Engineer: A methionine in a target loop meets several binder side chains at once. What are the two proteins?

Analyst: The target is alkylmercury lyase from Dermacoccaceae, possibly just one domain: MKCVLAVVPGCPHVGLAEKRFRSALEHAVAAAVDVEVIVIGDDAAAAERGFVGSPTFFIDGRDLFPAPGAVSAVACRMYRLADGRAAGVPDELELLDAVRAATTR

The starting design is a 64-residue helical minibinder: DDEEEELFRAVKADFERIVRRVRRNARSRRELRRGKRYLRRLAARYPEEYADFFRREYPDVFRD

In silico complex, binder last:
């Protein structure tokens, strides 16, 4: 299982995103799983990975928050929280749910 | 709320940068239309209230 956190250069959310991703993996998976943090610096790299904005969470190359029809971009990503606010990182429960969906079944 | 406003400022800057690049780099009407289509698809991923800002700010991008 390959867990990747992809960000743009200078992403202000990288620390929080990594902390939440590691926490979600710890709760969902019995084995220790490493998180690789990569930086997407150009449009070609974004397209190659299906990177639709920073931060994006991949498990085995699949976006944990699928966005059908979305275009790749070296840009910020907006996540919609449960209370309707827009945010730069999913909240902890949303990320845990997404990790569980990706790592079970 | 300050965090959401900061996020939107970053998203606006990203969109403007890409608009400028599309306008600067398009060598033909076809390339310009393709760039505008890309921008419309990018904006469609934002919450509606934020997408509406871009429709007002860059009406030429969102025509037809």
């Amino acid at each position: 299982m390959k867990c990747v956190l992809a960000v743009v250069p200078g992403c202000p959310h990288v620390g929080l995103a990594e902390k939440r991703f590691r926490s979600a993996l710890e709760h969902a998976v019995a084995a220790a799983v490493d998180v690789e943090v990569i930086v997407i610096g150009d449009d070609a790299a974004a397209a190659e990975r299906g990177f639709v904005g920073s931060p994006t969470f991949f498990i085995d190359g699949r976006d944990l928050f699928p966005a059908p029809g979305a275009v790749s971009a070296v840009a910020c990503r907006m996540y919609r929280l449960a209370d309707g606010r827009a945010a730069g990182v999913p909240d902890e429960l949303e990320l845990l749910d997404a990790v569980r969906a990706a790592t079970t079944r | 709320d300050d965090e959401e406003e900061e996020l939107f400022r970053a998203v606006k800057a990203d969109f403007e940068r890409i608009v400028r690049r599309v306008r600067r780099n398009a060598r033909s009407r076809r390339e310009l239309r393709r760039g505008k289509r890309y921008l419309r698809r990018l904006a469609a991923r934002y919450p509606e209230e934020y997408a509406d800002f871009f429709r007002r700010e860059y009406p030429d991008v969102f025509r037809d």

Every structure and binding outcome here comes from computation, with nothing measured experimentally.

Engineer: How does the binder sit?

Analyst: That methionine is the target's M78, surrounded by binder residues L7, V11, Y46, P47 and Y50. The binder's first helix follows the target's V74 to C76 and the strand around A86, while its second covers G69 to S72. Each variant is compared with the incumbent, the best design so far.

Engineer: What does R45Q+F62Y do?

Analyst: It is predicted to boost binding and becomes the incumbent. In the second helix, R45 lies near the target's R77, which is also positive. Q45 keeps the contact with target A70 and adds a hydrogen bond to the V71 backbone. Position 62 has no lasting target contact either way, so relieved repulsion and the new bond are plausible causes, though neither mutation is tested alone.

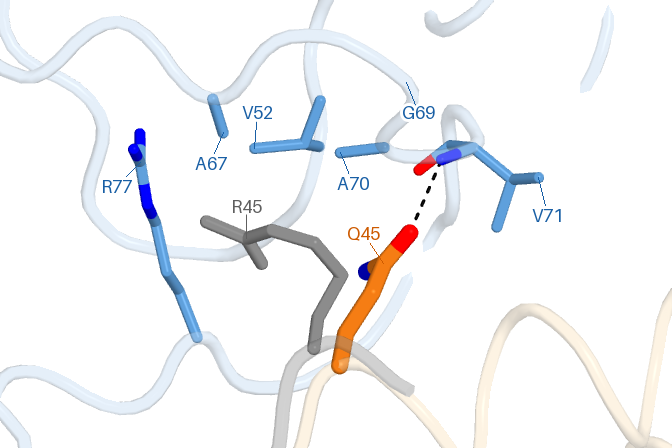
R45Q near target A70, V71 and R77, with the old side chain gray, the new one orange and target residues blue. Throughout, dashed lines are the polar contacts of just the one model drawn; a bond that most other predictions lack is treated as absent in the text.

Engineer: And Y46L?

Analyst: This is predicted to diminish binding sharply. Loop residue Y46 rests against target M78, whereas the variant cannot be placed reliably. Leucine may be a poor substitute for a broad aromatic ring beside methionine.

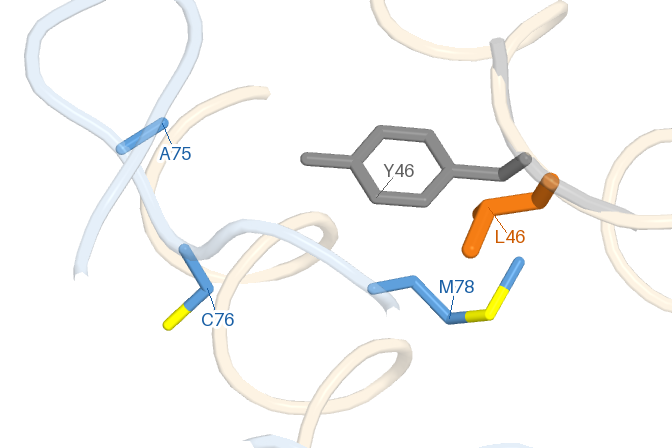
Y46L, laid onto the earlier design's pose, beside target A75, C76 and M78.

Engineer: What about Y38K+R41A, in the second helix?

Analyst: Together they are predicted to diminish binding greatly. Y38 touches target V71 and hydrogen-bonds to the S72 backbone, and K38 trades both for a salt bridge with target D43. A41 only grazes V71, which R41 covers. The combined loss around V71 may outweigh the charge pair.

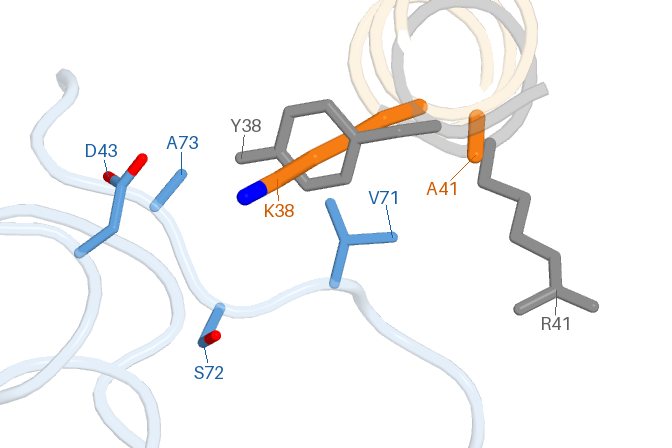
Y38K+R41A beside target D43, V71, S72 and A73.

Engineer: How does A10Y+R17Y+P47Q fare?

Analyst: It is predicted to diminish binding. In the first helix, Y10 reaches target P12, H13 and C76, where alanine scarcely meets C76, and Q47 adds A86 to proline's contacts. However, Y17 loses arginine's hydrogen bond to the target's V74 backbone, and binder D1 and E4 release target R85 and A86. The added packing apparently fails to repay those polar losses.

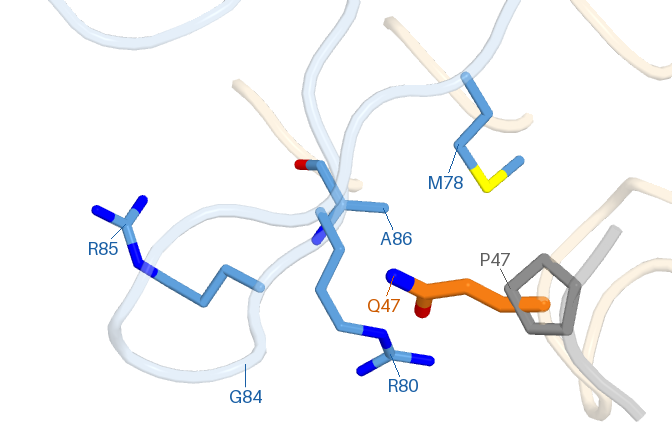
P47Q beside target M78, R80, R85 and A86.

Engineer: What happens with Y38H?

Analyst: The mutation is predicted to diminish binding severely. Histidine still touches target V71 but loses the S72 backbone bond, probably because it is shorter than tyrosine.

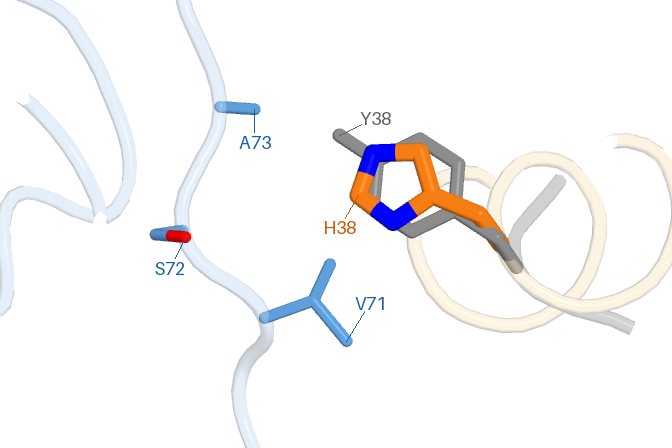
Y38H beside target V71, S72 and A73.

Engineer: And D14E+P47A?

Analyst: This pair is predicted to diminish binding steeply, leaving no trustworthy placement. In the incumbent, D14 hydrogen-bonds to the target's C76 backbone and P47 touches M78 and R80. An extra carbon could misalign that bond, and alanine could loosen the binder's loop.

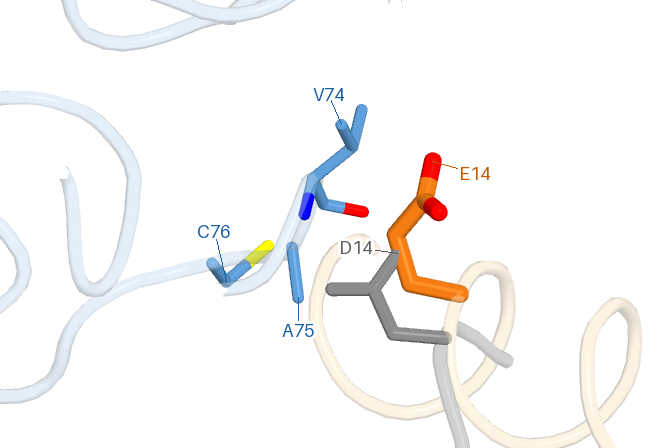
D14E beside target V74, A75 and C76.

Engineer: What of E4D+L7F+V11S, along the first helix?

Analyst: They are predicted to diminish binding heavily, and the binder's position becomes uncertain. In the incumbent, E4 bonds to the target's A86 backbone, L7 nestles against M78 and A86 to G88, and V11 brushes C76. Shorter reach, added bulk or new polarity could each be responsible.

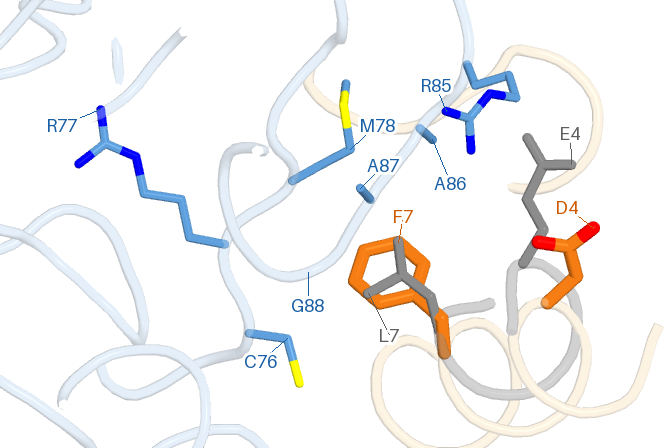
E4D and L7F near target M78 and R85 to G88.

Engineer: How about A10F+L42E?

Analyst: It too is predicted to diminish binding greatly, with no dependable docking. A10 hardly meets target C76, while second-helix L42 lies against V71. A charge on that nonpolar patch is a likely cost, though phenylalanine may contribute.

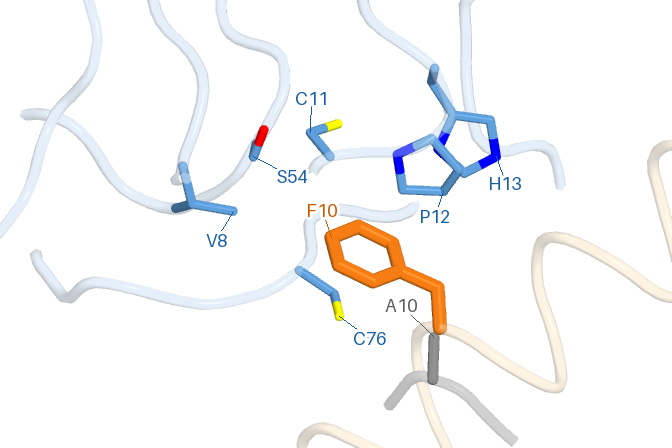
A10F near target P12, H13 and C76.

Engineer: And R21M+L42M?

Analyst: These are predicted to diminish binding sharply, again without a reliable arrangement. Methionine cannot reproduce R21's salt bridge with target D43, and may fit V71 less well than branched L42.

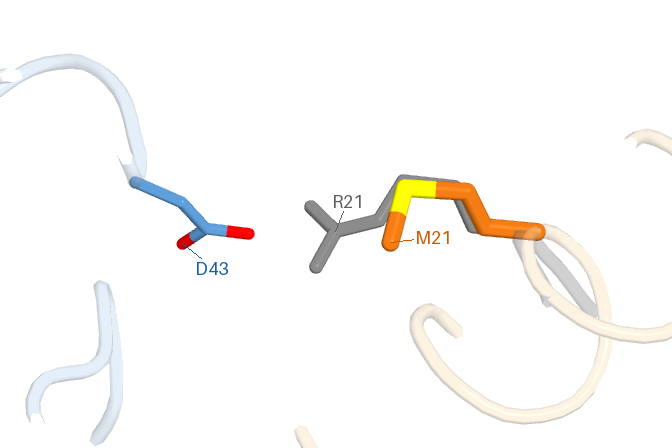
R21M beside target D43.

Engineer: What does L42Y do?

Analyst: On its own it is predicted to diminish binding severely, and no convincing complex emerges. Every replacement at 42 accompanies a large loss, suggesting that the space by target V71 suits leucine's size and shape.

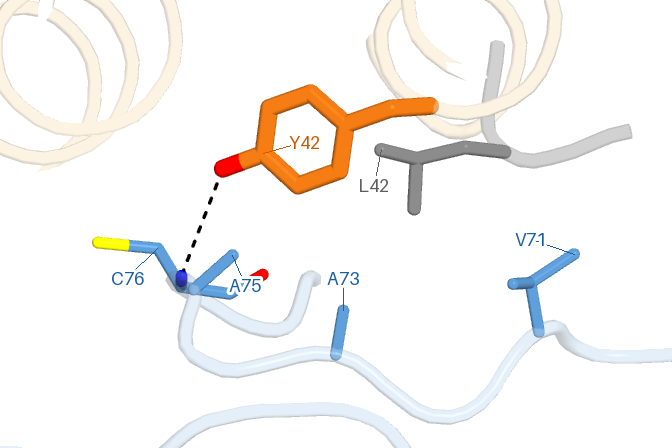
L42Y among target V71, A73, A75 and C76.

Engineer: What about Y38H+P47A?

Analyst: The combination is predicted to diminish binding. H38 again lacks the bond to target S72, and A47 keeps M78 but loses R80. The contacts do not explain why the drop is smaller than with Y38H alone.

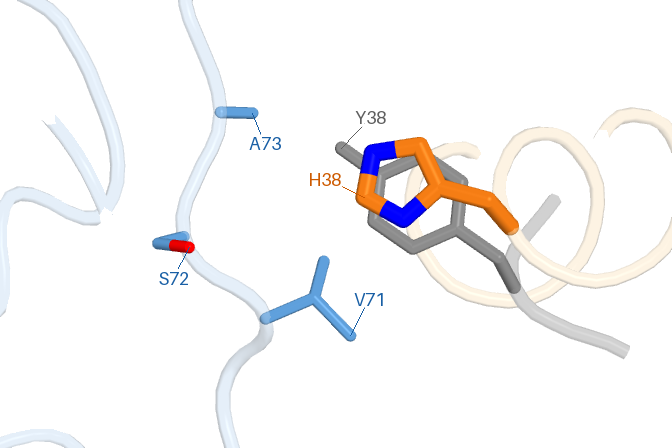
Y38H near target V71, S72 and A73.

Engineer: And R30E+Y38K+Y50L?

Analyst: This variant is predicted to boost binding and takes over as incumbent. K38 now pairs with target D43 while touching V71 and A73 and keeping the S72 backbone bond. In the third helix, L50 settles against target M78, where Y50 was only skimming A86. Binder F8 also reaches M78, although R17 and R21 lose their V74 and D43 bonds. Position 30 makes no sustained target contact. Lysine may work better here because R41 remains, but the other mutations prevent a firm attribution.

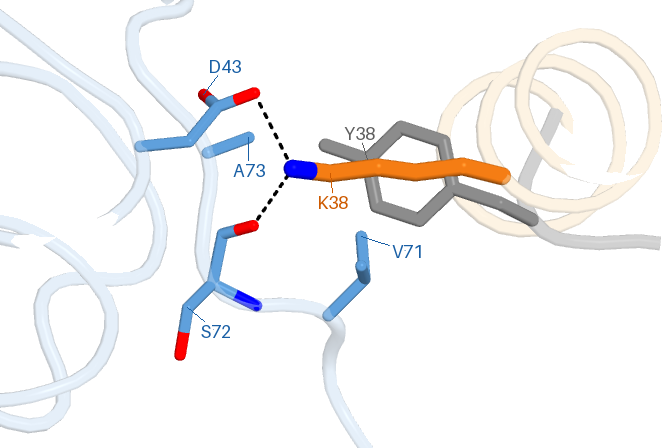
Y38K beside target D43, V71, S72 and A73.

Engineer: What comes of A10I?

Analyst: It is predicted to boost binding, so it joins the incumbent. Alanine's faint contact with target C76 gives way to isoleucine against P12, and binder R17 regains its V74 backbone bond. A branched hydrophobic group seems to suit the proline ring. The aromatics tried here came with other mutations, so they cannot be judged separately.

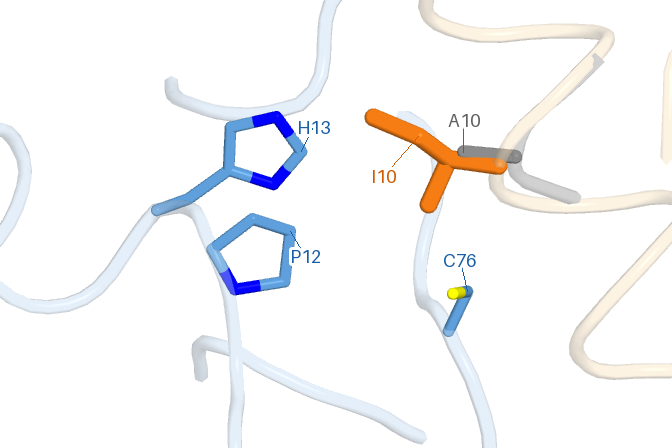
A10I beside target P12, H13 and C76.

Engineer: And R21K?

Analyst: It is predicted to leave binding about the same, so the incumbent stands. R21 now only brushes target D43, and lysine makes no persistent contact. With K38 serving D43, there is probably little to lose.

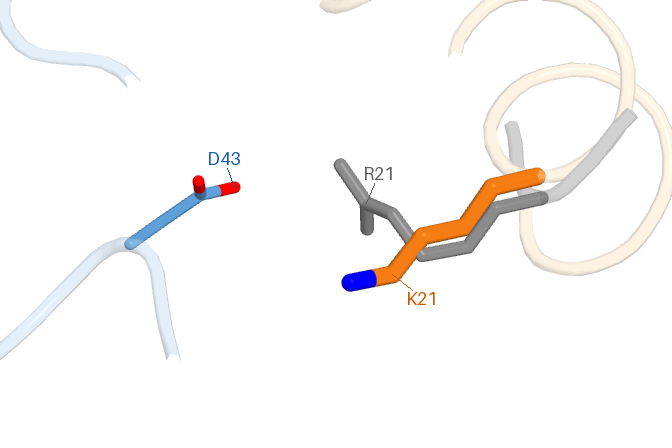
R21K near target D43.

Engineer: How does V11I fare?

Analyst: That mutation is predicted to diminish binding. V11 fits against target C76 and M78, whereas isoleucine just grazes C76. Binder L7 and F8 also lose M78, and L42 loses V71, suggesting that the extra carbon disturbs a tight fit.

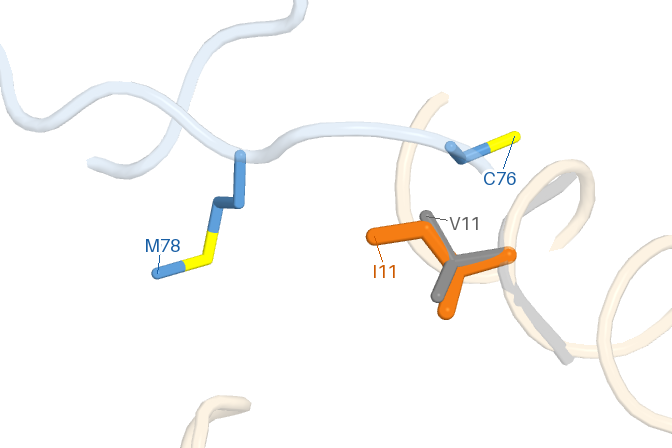
V11I beside target C76 and M78.

Engineer: What about V11F+D14Q?

Analyst: The pair is predicted to diminish binding greatly. F11 adds contact with target R77, and Q14 adds A75 while keeping the C76 backbone bond. Yet binder E4 and R17 lose their backbone bonds, and L7 leaves G88. The larger side chains may displace the first helix.

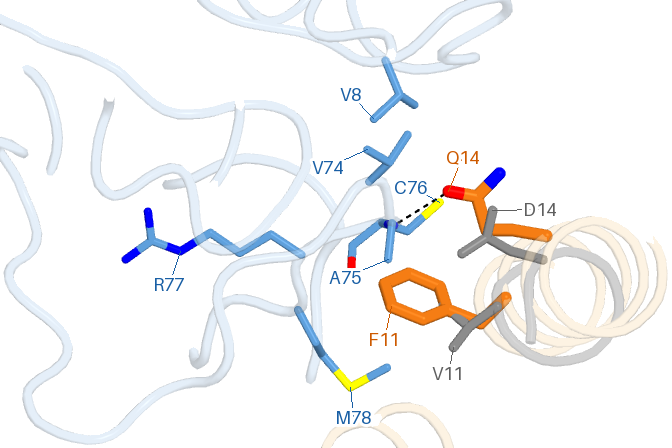
V11F+D14Q beside target V74 to M78.

Engineer: And K38R+R41A?

Analyst: Together they are predicted to leave binding essentially unchanged, and the incumbent stays. R38 keeps the bond to target S72 but loses D43, V71 and A73. A41 still touches V71 but drops the G69 backbone bond. The contacts do not explain this tolerance, which shows that R41 is not always needed.

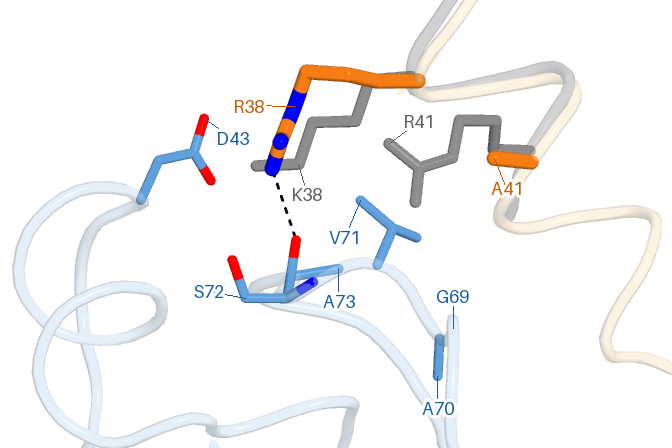
K38R+R41A near target D43 and G69 to A73.

Engineer: Which design comes out best overall?

Analyst: The one carrying A10I+R30E+Y38K+R45Q+Y50L+F62Y, which has a confidently modelled interface and is predicted to bind far better than the start: DDEEEELFRIVKADFERIVRRVRRNARSREELRRGKRKLRRLAAQYPEELADFFRREYPDVYRD

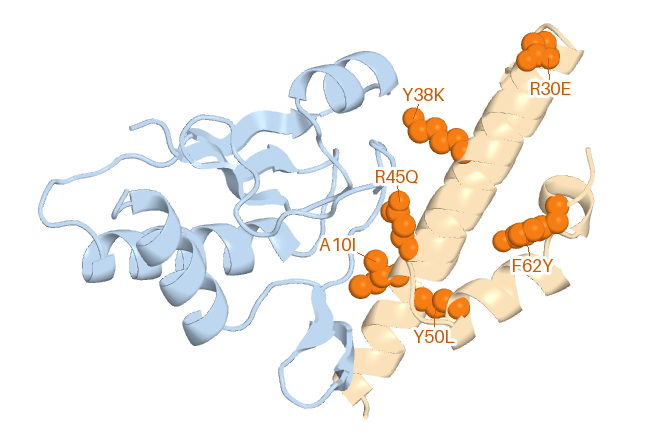
The final complex, target pale blue and binder pale orange, with side chains that differ from the start as orange spheres.

Engineer: So what does this target want?

Analyst: The predictions favor a snug hydrophobic cluster around target M78, formed by binder L7, F8, V11, Y46, P47 and L50, with I10 against target P12 and L42 against V71. They also favor polar side chains that reach the target's backbone: E4 to A86, D14 to C76, R17 to V74 and Q45 to V71. Position 38 appears to need enough length to hydrogen-bond to S72, and lysine can also reach D43.

They disfavor enlarging V11, replacing L42, putting leucine at 46 or histidine at 38 and, less certainly, lengthening D14 or placing positive charge near target R77. Extra contacts are not expected to help when they come at the cost of those backbone bonds.